# Mutating a nanobody against a DUF4375 domain-containing protein

The target was a DUF4375 domain-containing protein from Nitrobacteraceae.

Target sequence: MHGRHRRNDPRHPGRGHLPGRHQAGHRPRTDPMKEPAMADAPSKPSWKDLAEFDLSDPESALALVEHFHGEWYNGGFSQLFANWNRADIVLIPEALRIVGAPEAAPVVEAAIALFPDDQDDWRDIALKAMLDPASPLGNKLWDLNGSLGDLEDVIQQAAEAFELKLSEDEDL

Starting nanobody (numbered sequentially, not by an antibody scheme): EVQLVESGGGLVQAGGSLRLSCVASGIIIEDKVLAWYRQPPGNERDWVATIYDDETGYADSVKGRFTVSRDNAKNTLYLQMNSLEPEDTATYYCWDLPRNIWGQGTLVTVSS

Folding the sequences together gives this model.
Amino acid sequence: MHGRHRRNDPRHPGRGHLPGRHQAGHRPRTDPMKEPAMADAPSKPSWKDLAEFDLSDPESALALVEHFHGEWYNGGFSQLFANWNRADIVLIPEALRIVGAPEAAPVVEAAIALFPDDQDDWRDIALKAMLDPASPLGNKLWDLNGSLGDLEDVIQQAAEAFELKLSEDEDL
Amino acid sequence: EVQLVESGGGLVQAGGSLRLSCVASGIIIEDKVLAWYRQPPGNERDWVATIYDDETGYADSVKGRFTVSRDNAKNTLYLQMNSLEPEDTATYYCWDLPRNIWGQGTLVTVSS
Repeated sequence: MHGRHRRNDPRHPGRGHLPGRHQAGHRPRTDPMKEPAMADAPSKPSWKDLAEFDLSDPESALALVEHFHGEWYNGGFSQLFANWNRADIVLIPEALRIVGAPEAAPVVEAAIALFPDDQDDWRDIALKAMLDPASPLGNKLWDLNGSLGDLEDVIQQAAEAFELKLSEDEDL
Repeated sequence: EVQLVESGGGLVQAGGSLRLSCVASGIIIEDKVLAWYRQPPGNERDWVATIYDDETGYADSVKGRFTVSRDNAKNTLYLQMNSLEPEDTATYYCWDLPRNIWGQGTLVTVSS
């Protein structure tokens, strides 16, 4: 992920105002990952540098779900947890509930529960599981990737309906 | 859609070398988690190697003999296999782990 564009895509909003409320880079999961270029070295600016989502703002909740889905689709829970800080990851389940996909929240909560809650940075643990998918943690994350994949249509439909509702409200 | 196509398998004598290729289409592999798995005859698939960015991981049975790498310009993943042993005989698959996409596989047979 290179530049600082709305969803295209990396990125973050100030409080209560998310630029790039449009869908950026997310879609049905039959799509290849040829959507907008994403994934950069840690020194590159991105939505991670703006990672204070405000779930009281519906557009922020939608943005978090869209960014979560893009990262998860690109590299599963292992990549998500290697690239995001814990503070953003722990918001994902409630964002899913807000957007209208509550069925997906327990799957993400189960993935979160596999990681230590006394560390803000899960990168080394997640990378180890990613690079050794036969490890116990790697296997558990693989199973949870499957469970979330079974819900991908639910998440997509919820996000689309939620986004439409927000667009109608803002046009007035 | 994502497709992965393996090639480079064949018959080789023990101690020999082979390089497997996995050409990807429908994704850009530069920043993806990709893996090699193998399925020995009559057995389940076993993990061989993983690459993500510049990081690699290997199963203990292949460490020091196998090297995973990629060529981003050709959108191709490689597995260099050296010092091959008869127990390396298997169908080798590349795998896009998060999307659960497998290639058709390429057969490697190592004879004594």

All structures here were computed, and every effect on binding is a prediction rather than a measurement.

1. The first mutant combined Asp31→Tyr in CDR1 with Tyr52→Met in CDR2 and was predicted to bind more loosely than the starting design, which served as the template. Asp31 had only grazed target Met38, Asn74 and Gln79, whereas Tyr52 had packed against target Gln79, Leu127 and Met130 and hydrogen-bonded to Asn83. Methionine lacks both the ring and the hydroxyl of tyrosine, a plausible cost. However, the mutant had no reliable pose, and the two mutations could not be judged separately.

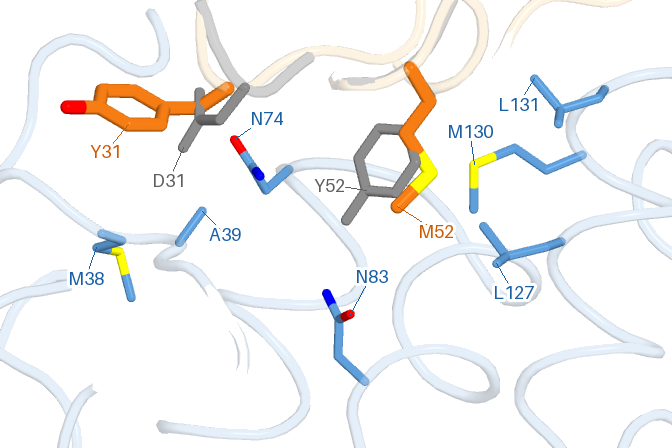
Asp31→Tyr and Tyr52→Met overlaid on the template's pose near target Asn74, Asn83 and Met130, with old side chains gray, new ones orange and target residues blue. Here and below, any dashes link polar atoms that lie close in one sampled model; the description keeps to bonds found in a majority of the models.

2. Against the template, Gly57→Phe in CDR2 was predicted to make the nanobody a much poorer binder. The glycine had lain at the edge of target Leu131, and the mutant could not be placed with confidence. A phenyl ring may have been too bulky there, or the loop may have needed the backbone freedom of glycine.

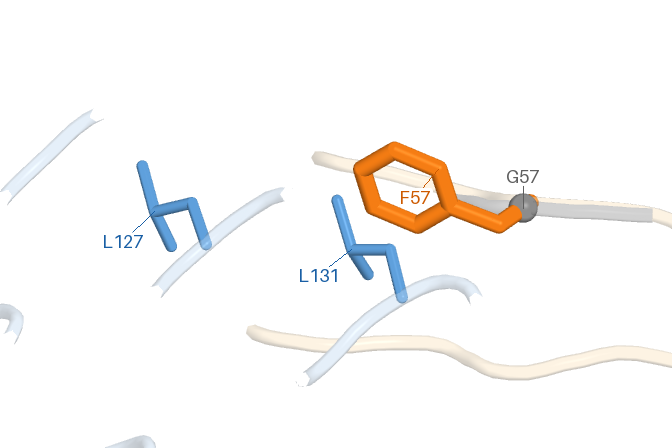
Gly57→Phe overlaid on the template's pose beside target Leu127 and Leu131.

3. Val33→Asn in CDR1 and Leu97→Gln in CDR3 together left predicted binding about unchanged. The pose shifted, but Asn33 packed against target Met130 as valine had, and Gln97 rested on target Trp142, which leucine had only brushed. Both sites seemed to tolerate a polar amide, although opposing effects could have cancelled. The template was kept.

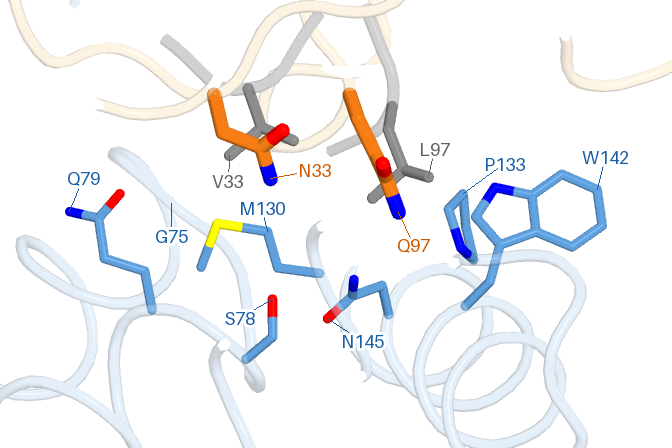
Val33→Asn and Leu97→Gln with target Met130 and Trp142.

4. With the template as the baseline, Glu30→Arg in CDR1 and Leu97→Pro in CDR3 greatly raised the predicted affinity. Position 30 made no steady contact before or after, and position 97 still only skimmed target Trp142. The gains appeared elsewhere as the pose shifted: the backbones of binder Asp31 and Val33 formed hydrogen bonds to target Gln79, and binder Lys32 formed one to the backbone of target Asn74. Proline may have stiffened CDR3, or the charge reversal may have helped seat CDR1, but neither was tested alone. This mutant became the template.

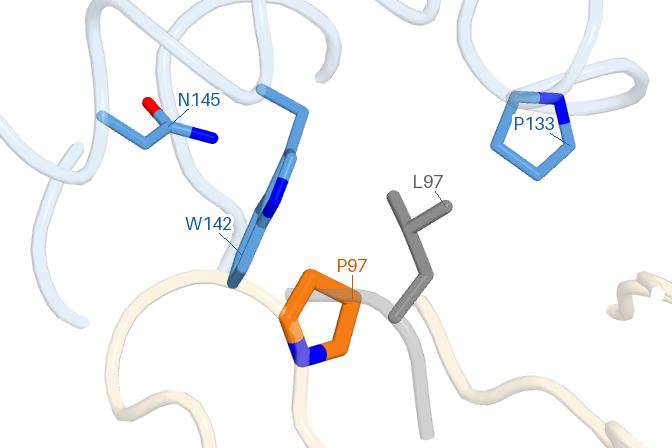
Leu97→Pro with target Pro133, Trp142 and Asn145.

5. The mutant carrying Tyr52→Asn and Gly57→Met, both in CDR2, was predicted to bind far more loosely than the new template. No dependable pose emerged. Asparagine can form hydrogen bonds, but was probably too short to reach target Asn83 while covering Gln79 and Met130, as Tyr52 had done. Methionine also added bulk where glycine had bordered target Leu131, so either mutation could have been responsible.

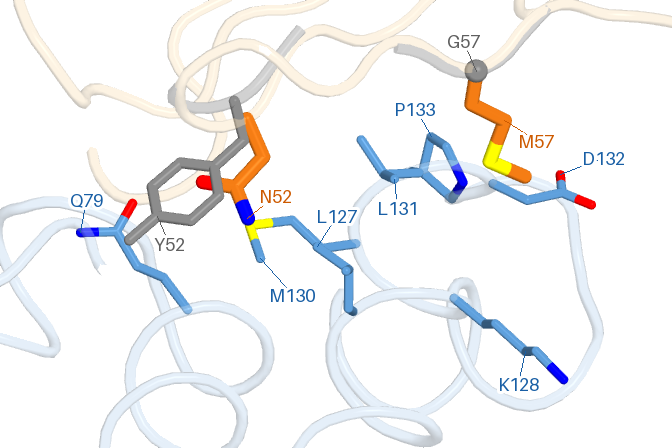
Tyr52→Asn and Gly57→Met overlaid on the template's pose near target Gln79, Met130 and Leu131.

6. Asp31→Gly in CDR1 and Thr50→Asp in CDR2 were predicted to leave the nanobody a much poorer binder than the template. Asp31 had hydrogen-bonded through its backbone to target Asn74 and Gln79, and Thr50 had packed against target Leu131. Glycine could have loosened that backbone, while aspartate would have set a charge against a hydrophobic side chain. With no trustworthy pose, both explanations remained conjecture.

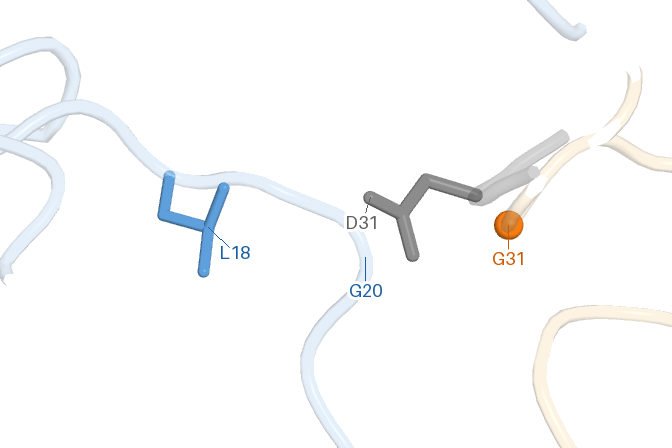
Asp31→Gly overlaid on the template's pose, with target Leu18 and Gly20.

7. Tyr52→Leu, made alone, sharply weakened predicted binding and left the pose uncertain. Leucine offered a hydrophobic surface for target Met130, but had neither a flat ring to lay against Gln79 nor a polar group for Asn83. Hydrophobicity alone was evidently not enough at this CDR2 position.

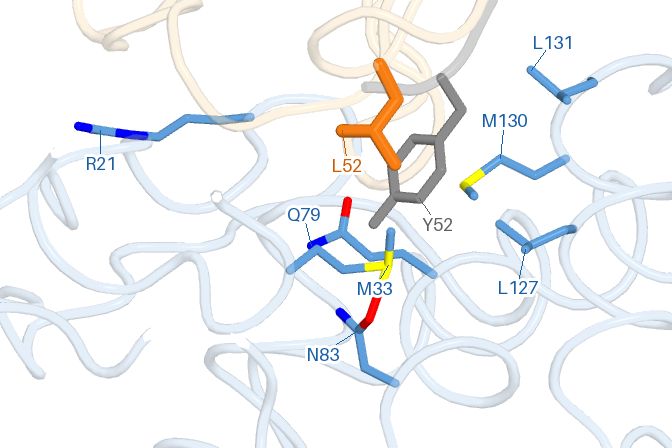
Tyr52→Leu with target Gln79, Asn83, Leu127 and Met130.

8. Relative to the template, Val33→Thr and Tyr52→Ile greatly lowered the predicted affinity. Val33 had packed against target Gly75 and Met130, with its backbone bonded to Gln79, and threonine is similar in shape though more polar. Isoleucine, like leucine, could not supply the tyrosine's hydrogen bond to target Asn83. Position 52 was therefore the likelier cause, although the mutant gave no firm pose to inspect.

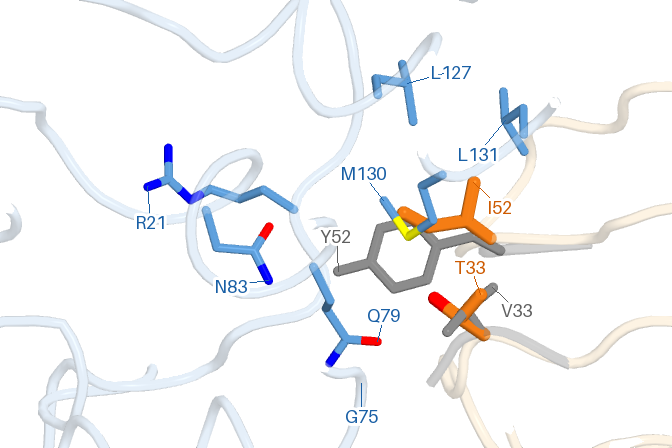
Val33→Thr and Tyr52→Ile overlaid on the template's pose near target Gly75, Gln79, Asn83 and Met130.

9. The CDR3 mutant Arg99→Gln was predicted to bind more loosely than the template. Glutamine still packed against target Tyr73 and bonded to its backbone, but lost arginine's hydrogen bond to the side chain. As the pose shifted, binder Pro97 and Pro98 gained packing on target Trp142 and Asn74, respectively. However, binder Asp31 and Val33 lost their backbone bonds to target Gln79, and Lys32 lost its packing on Asn74. The longer arginine thus seemed to help hold the distant CDR1 in place.

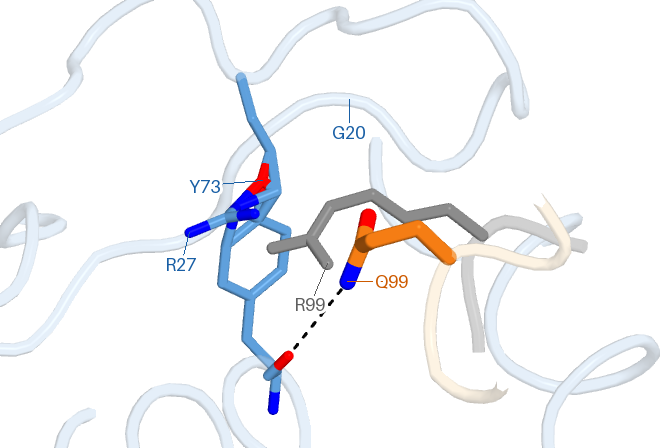
Arg99→Gln near target Tyr73, with the template overlaid on the mutant's pose.

10. Against the template, Tyr52→Glu was predicted to give a much poorer binder. No convincing pose was found. A carboxylate could in principle have accepted a hydrogen bond from target Asn83, but it brought a charge next to Met130 and had no ring for packing. Together with the leucine result, this suggested that the site needed an aromatic surface and a polar tip in one side chain.

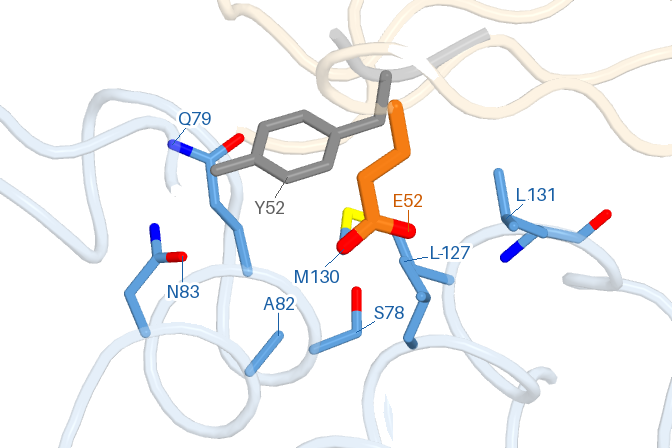
Tyr52→Glu overlaid on the template's pose near target Gln79, Asn83 and Met130.

11. Arg99→Thr severely weakened predicted binding. The nanobody adopted a different pose, in which threonine had left target Tyr73 and only glanced off His17 and Trp142. Glutamine had preserved part of the Tyr73 interaction at a smaller cost, so reach appeared to matter at position 99, and the short, branched threonine probably had too little.

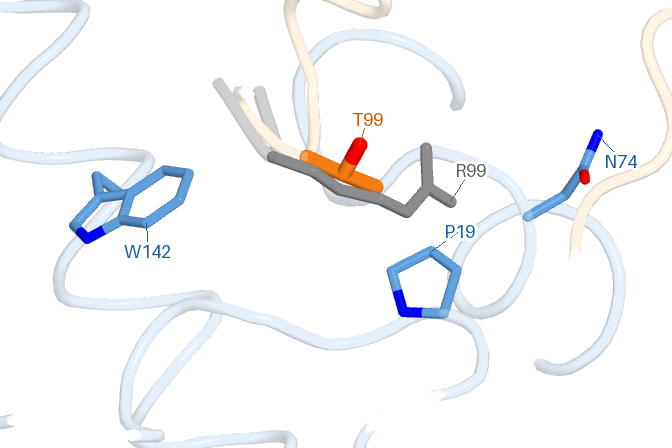
Arg99→Thr with target Pro19, Asn74 and Trp142, the template overlaid on the mutant's pose.

12. With the template as the baseline, Leu34→Met in CDR1 and Asn100→Asp in CDR3 raised the predicted affinity. Neither residue at position 34 touched the target steadily. Asn100 had packed against target Trp142, whereas Asp100 made only light contact with it and with target His5, Arg7, Pro13 and Gly14. The pose shifted, and binder Pro98 gained packing on target Asn145. A negative charge may have suited the target's arginine-rich N-terminal segment, though Met34 could also have contributed. Both mutations entered the template.

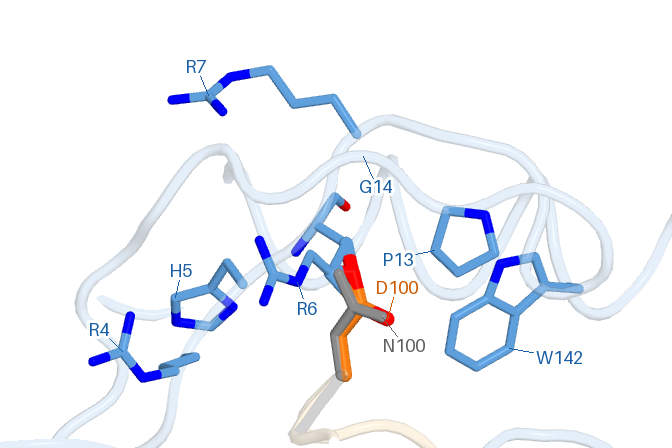
Asn100→Asp with target His5, Arg6, Arg7 and Trp142, the template overlaid on the mutant's pose.

13. The CDR3 mutant Trp95→Asp was predicted to bind more tightly than the template. Tryptophan had packed against target Pro10 and Trp142, yet aspartate made no steady contact, and binder Glu55 also lost its packing on target Leu127 as the pose shifted. These losses did not explain the gain. Removing the large ring may have let the nanobody settle better, or the added charge may have complemented the target's basic N-terminus. Asp95 was carried forward.

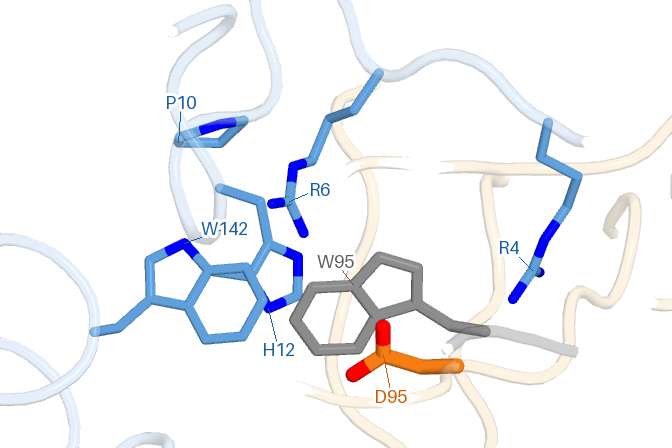
Trp95→Asp with target Arg6, Pro10 and Trp142.

14. Val33→Tyr together with the reversion Asp95→Trp was predicted to make a far poorer binder than the template. Trp95 packed against target Trp142 again. Tyr33 kept valine's contacts with target Gly75 and Met130, but lost the backbone bond to Gln79. In the shifted pose, binder Asp31 also lost its backbone bond to target Asn74, and binder Asp100 its packing on target Arg6. The reversion presumably gave back the preceding gain, and the larger size of this loss suggested that Tyr33 crowded CDR1 as well.

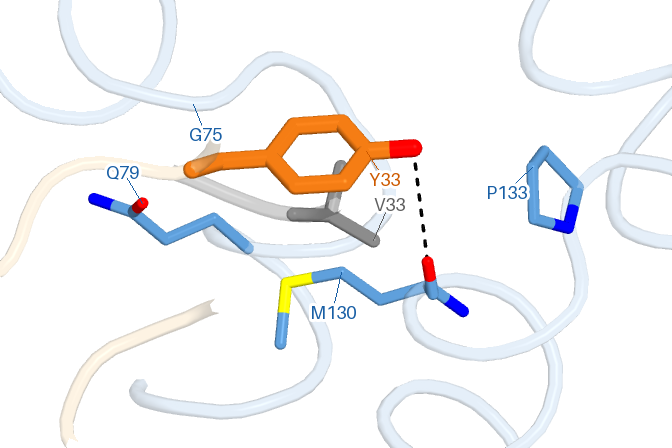
Val33→Tyr with target Gly75, Gln79 and Met130.

15. Lys32→Leu in CDR1 and Pro98→Met in CDR3 greatly weakened predicted binding. Leucine still packed against target Asn74, but lacked lysine's hydrogen bond to its backbone. Methionine kept proline's contacts with target Trp72, Gly75 and Gly76 while losing Tyr73 and Asn145. The pose shifted, breaking the bond from binder Asp31 to target Asn74 and the contacts of binder Val33 with target Gly75 and Gln79. Both the lysine's amine and the proline's compact ring may have mattered, but their effects were not separated.

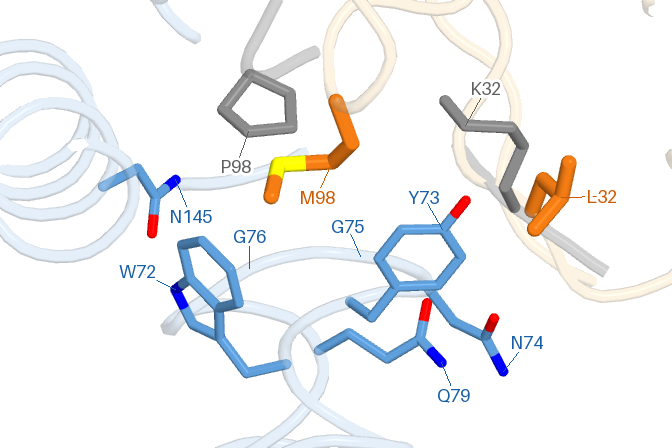
Lys32→Leu and Pro98→Met with target Trp72, Tyr73, Asn74, Gly75 and Asn145.

16. Ile28→Val in CDR1 kept the predicted affinity near the template's baseline. Isoleucine had only brushed target Ala37 and Met38, and the shorter valine made no steady contact, as might be expected at the rim of an interface. The pose shifted, and binder Asp31 and Asp100 lost their respective contacts with target Asn74 and Arg6, suggesting that these were not decisive by themselves. The template was retained.

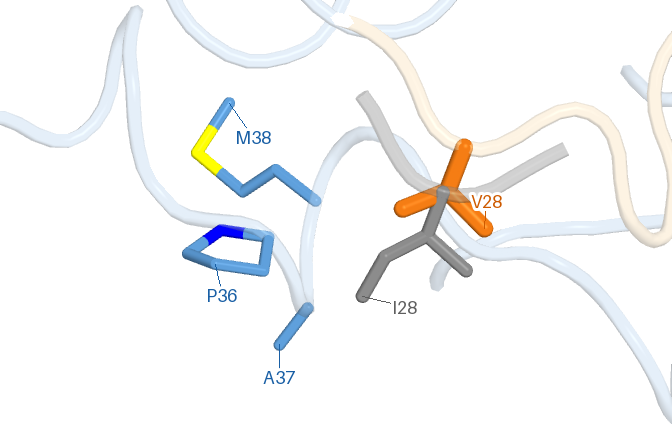
Ile28→Val with target Pro36, Ala37 and Met38.

The best design overall was the mutant from trial 13, carrying Glu30→Arg, Leu34→Met, Trp95→Asp, Leu97→Pro and Asn100→Asp. Its interface was modeled with confidence, and it was predicted to bind far better than the starting nanobody.

Final sequence: EVQLVESGGGLVQAGGSLRLSCVASGIIIRDKVMAWYRQPPGNERDWVATIYDDETGYADSVKGRFTVSRDNAKNTLYLQMNSLEPEDTATYYCDDPPRDIWGQGTLVTVSS

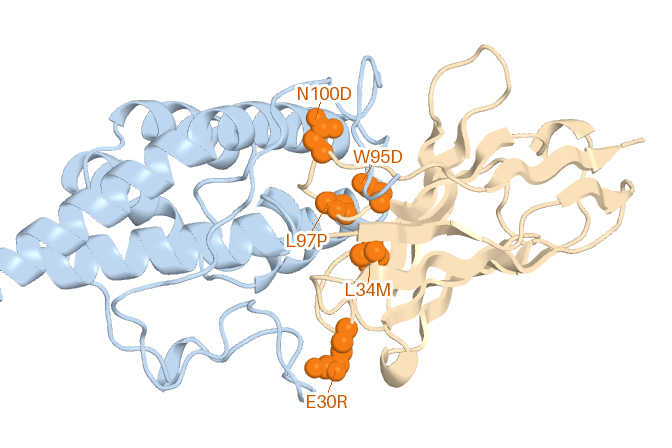
The final complex, with the target pale blue, the nanobody pale orange and the side chains that differ from the start as orange spheres.

For this target, the predictions favored keeping binder Tyr52, which in the final design packed against target Gln79, Leu127 and Met130 and hydrogen-bonded to Asn83. Every mutant that replaced it fared worse. Beside it, binder Trp47, Thr50 and Glu55 covered target Leu131, and Gly57 was best left without a bulky side chain.

Along target residues 72 to 79, the models favored a compact Pro98, a long hydrogen-bonding Arg99 against Tyr73, and Lys32 against Asn74. They also favored a modest side chain at binder position 33, with the backbones of residues 31 and 33 bonded to target Gln79. Aspartate was preferred to tryptophan at binder position 95, and Asp100 formed a salt bridge with target Arg6 in the final model. Arg30 with Pro97, and Met34 with Asp100, were supported only as pairs. The changes to avoid, on these predictions, were replacing Tyr52, shortening Arg99, and adding large rings at positions 57, 95 and probably 33.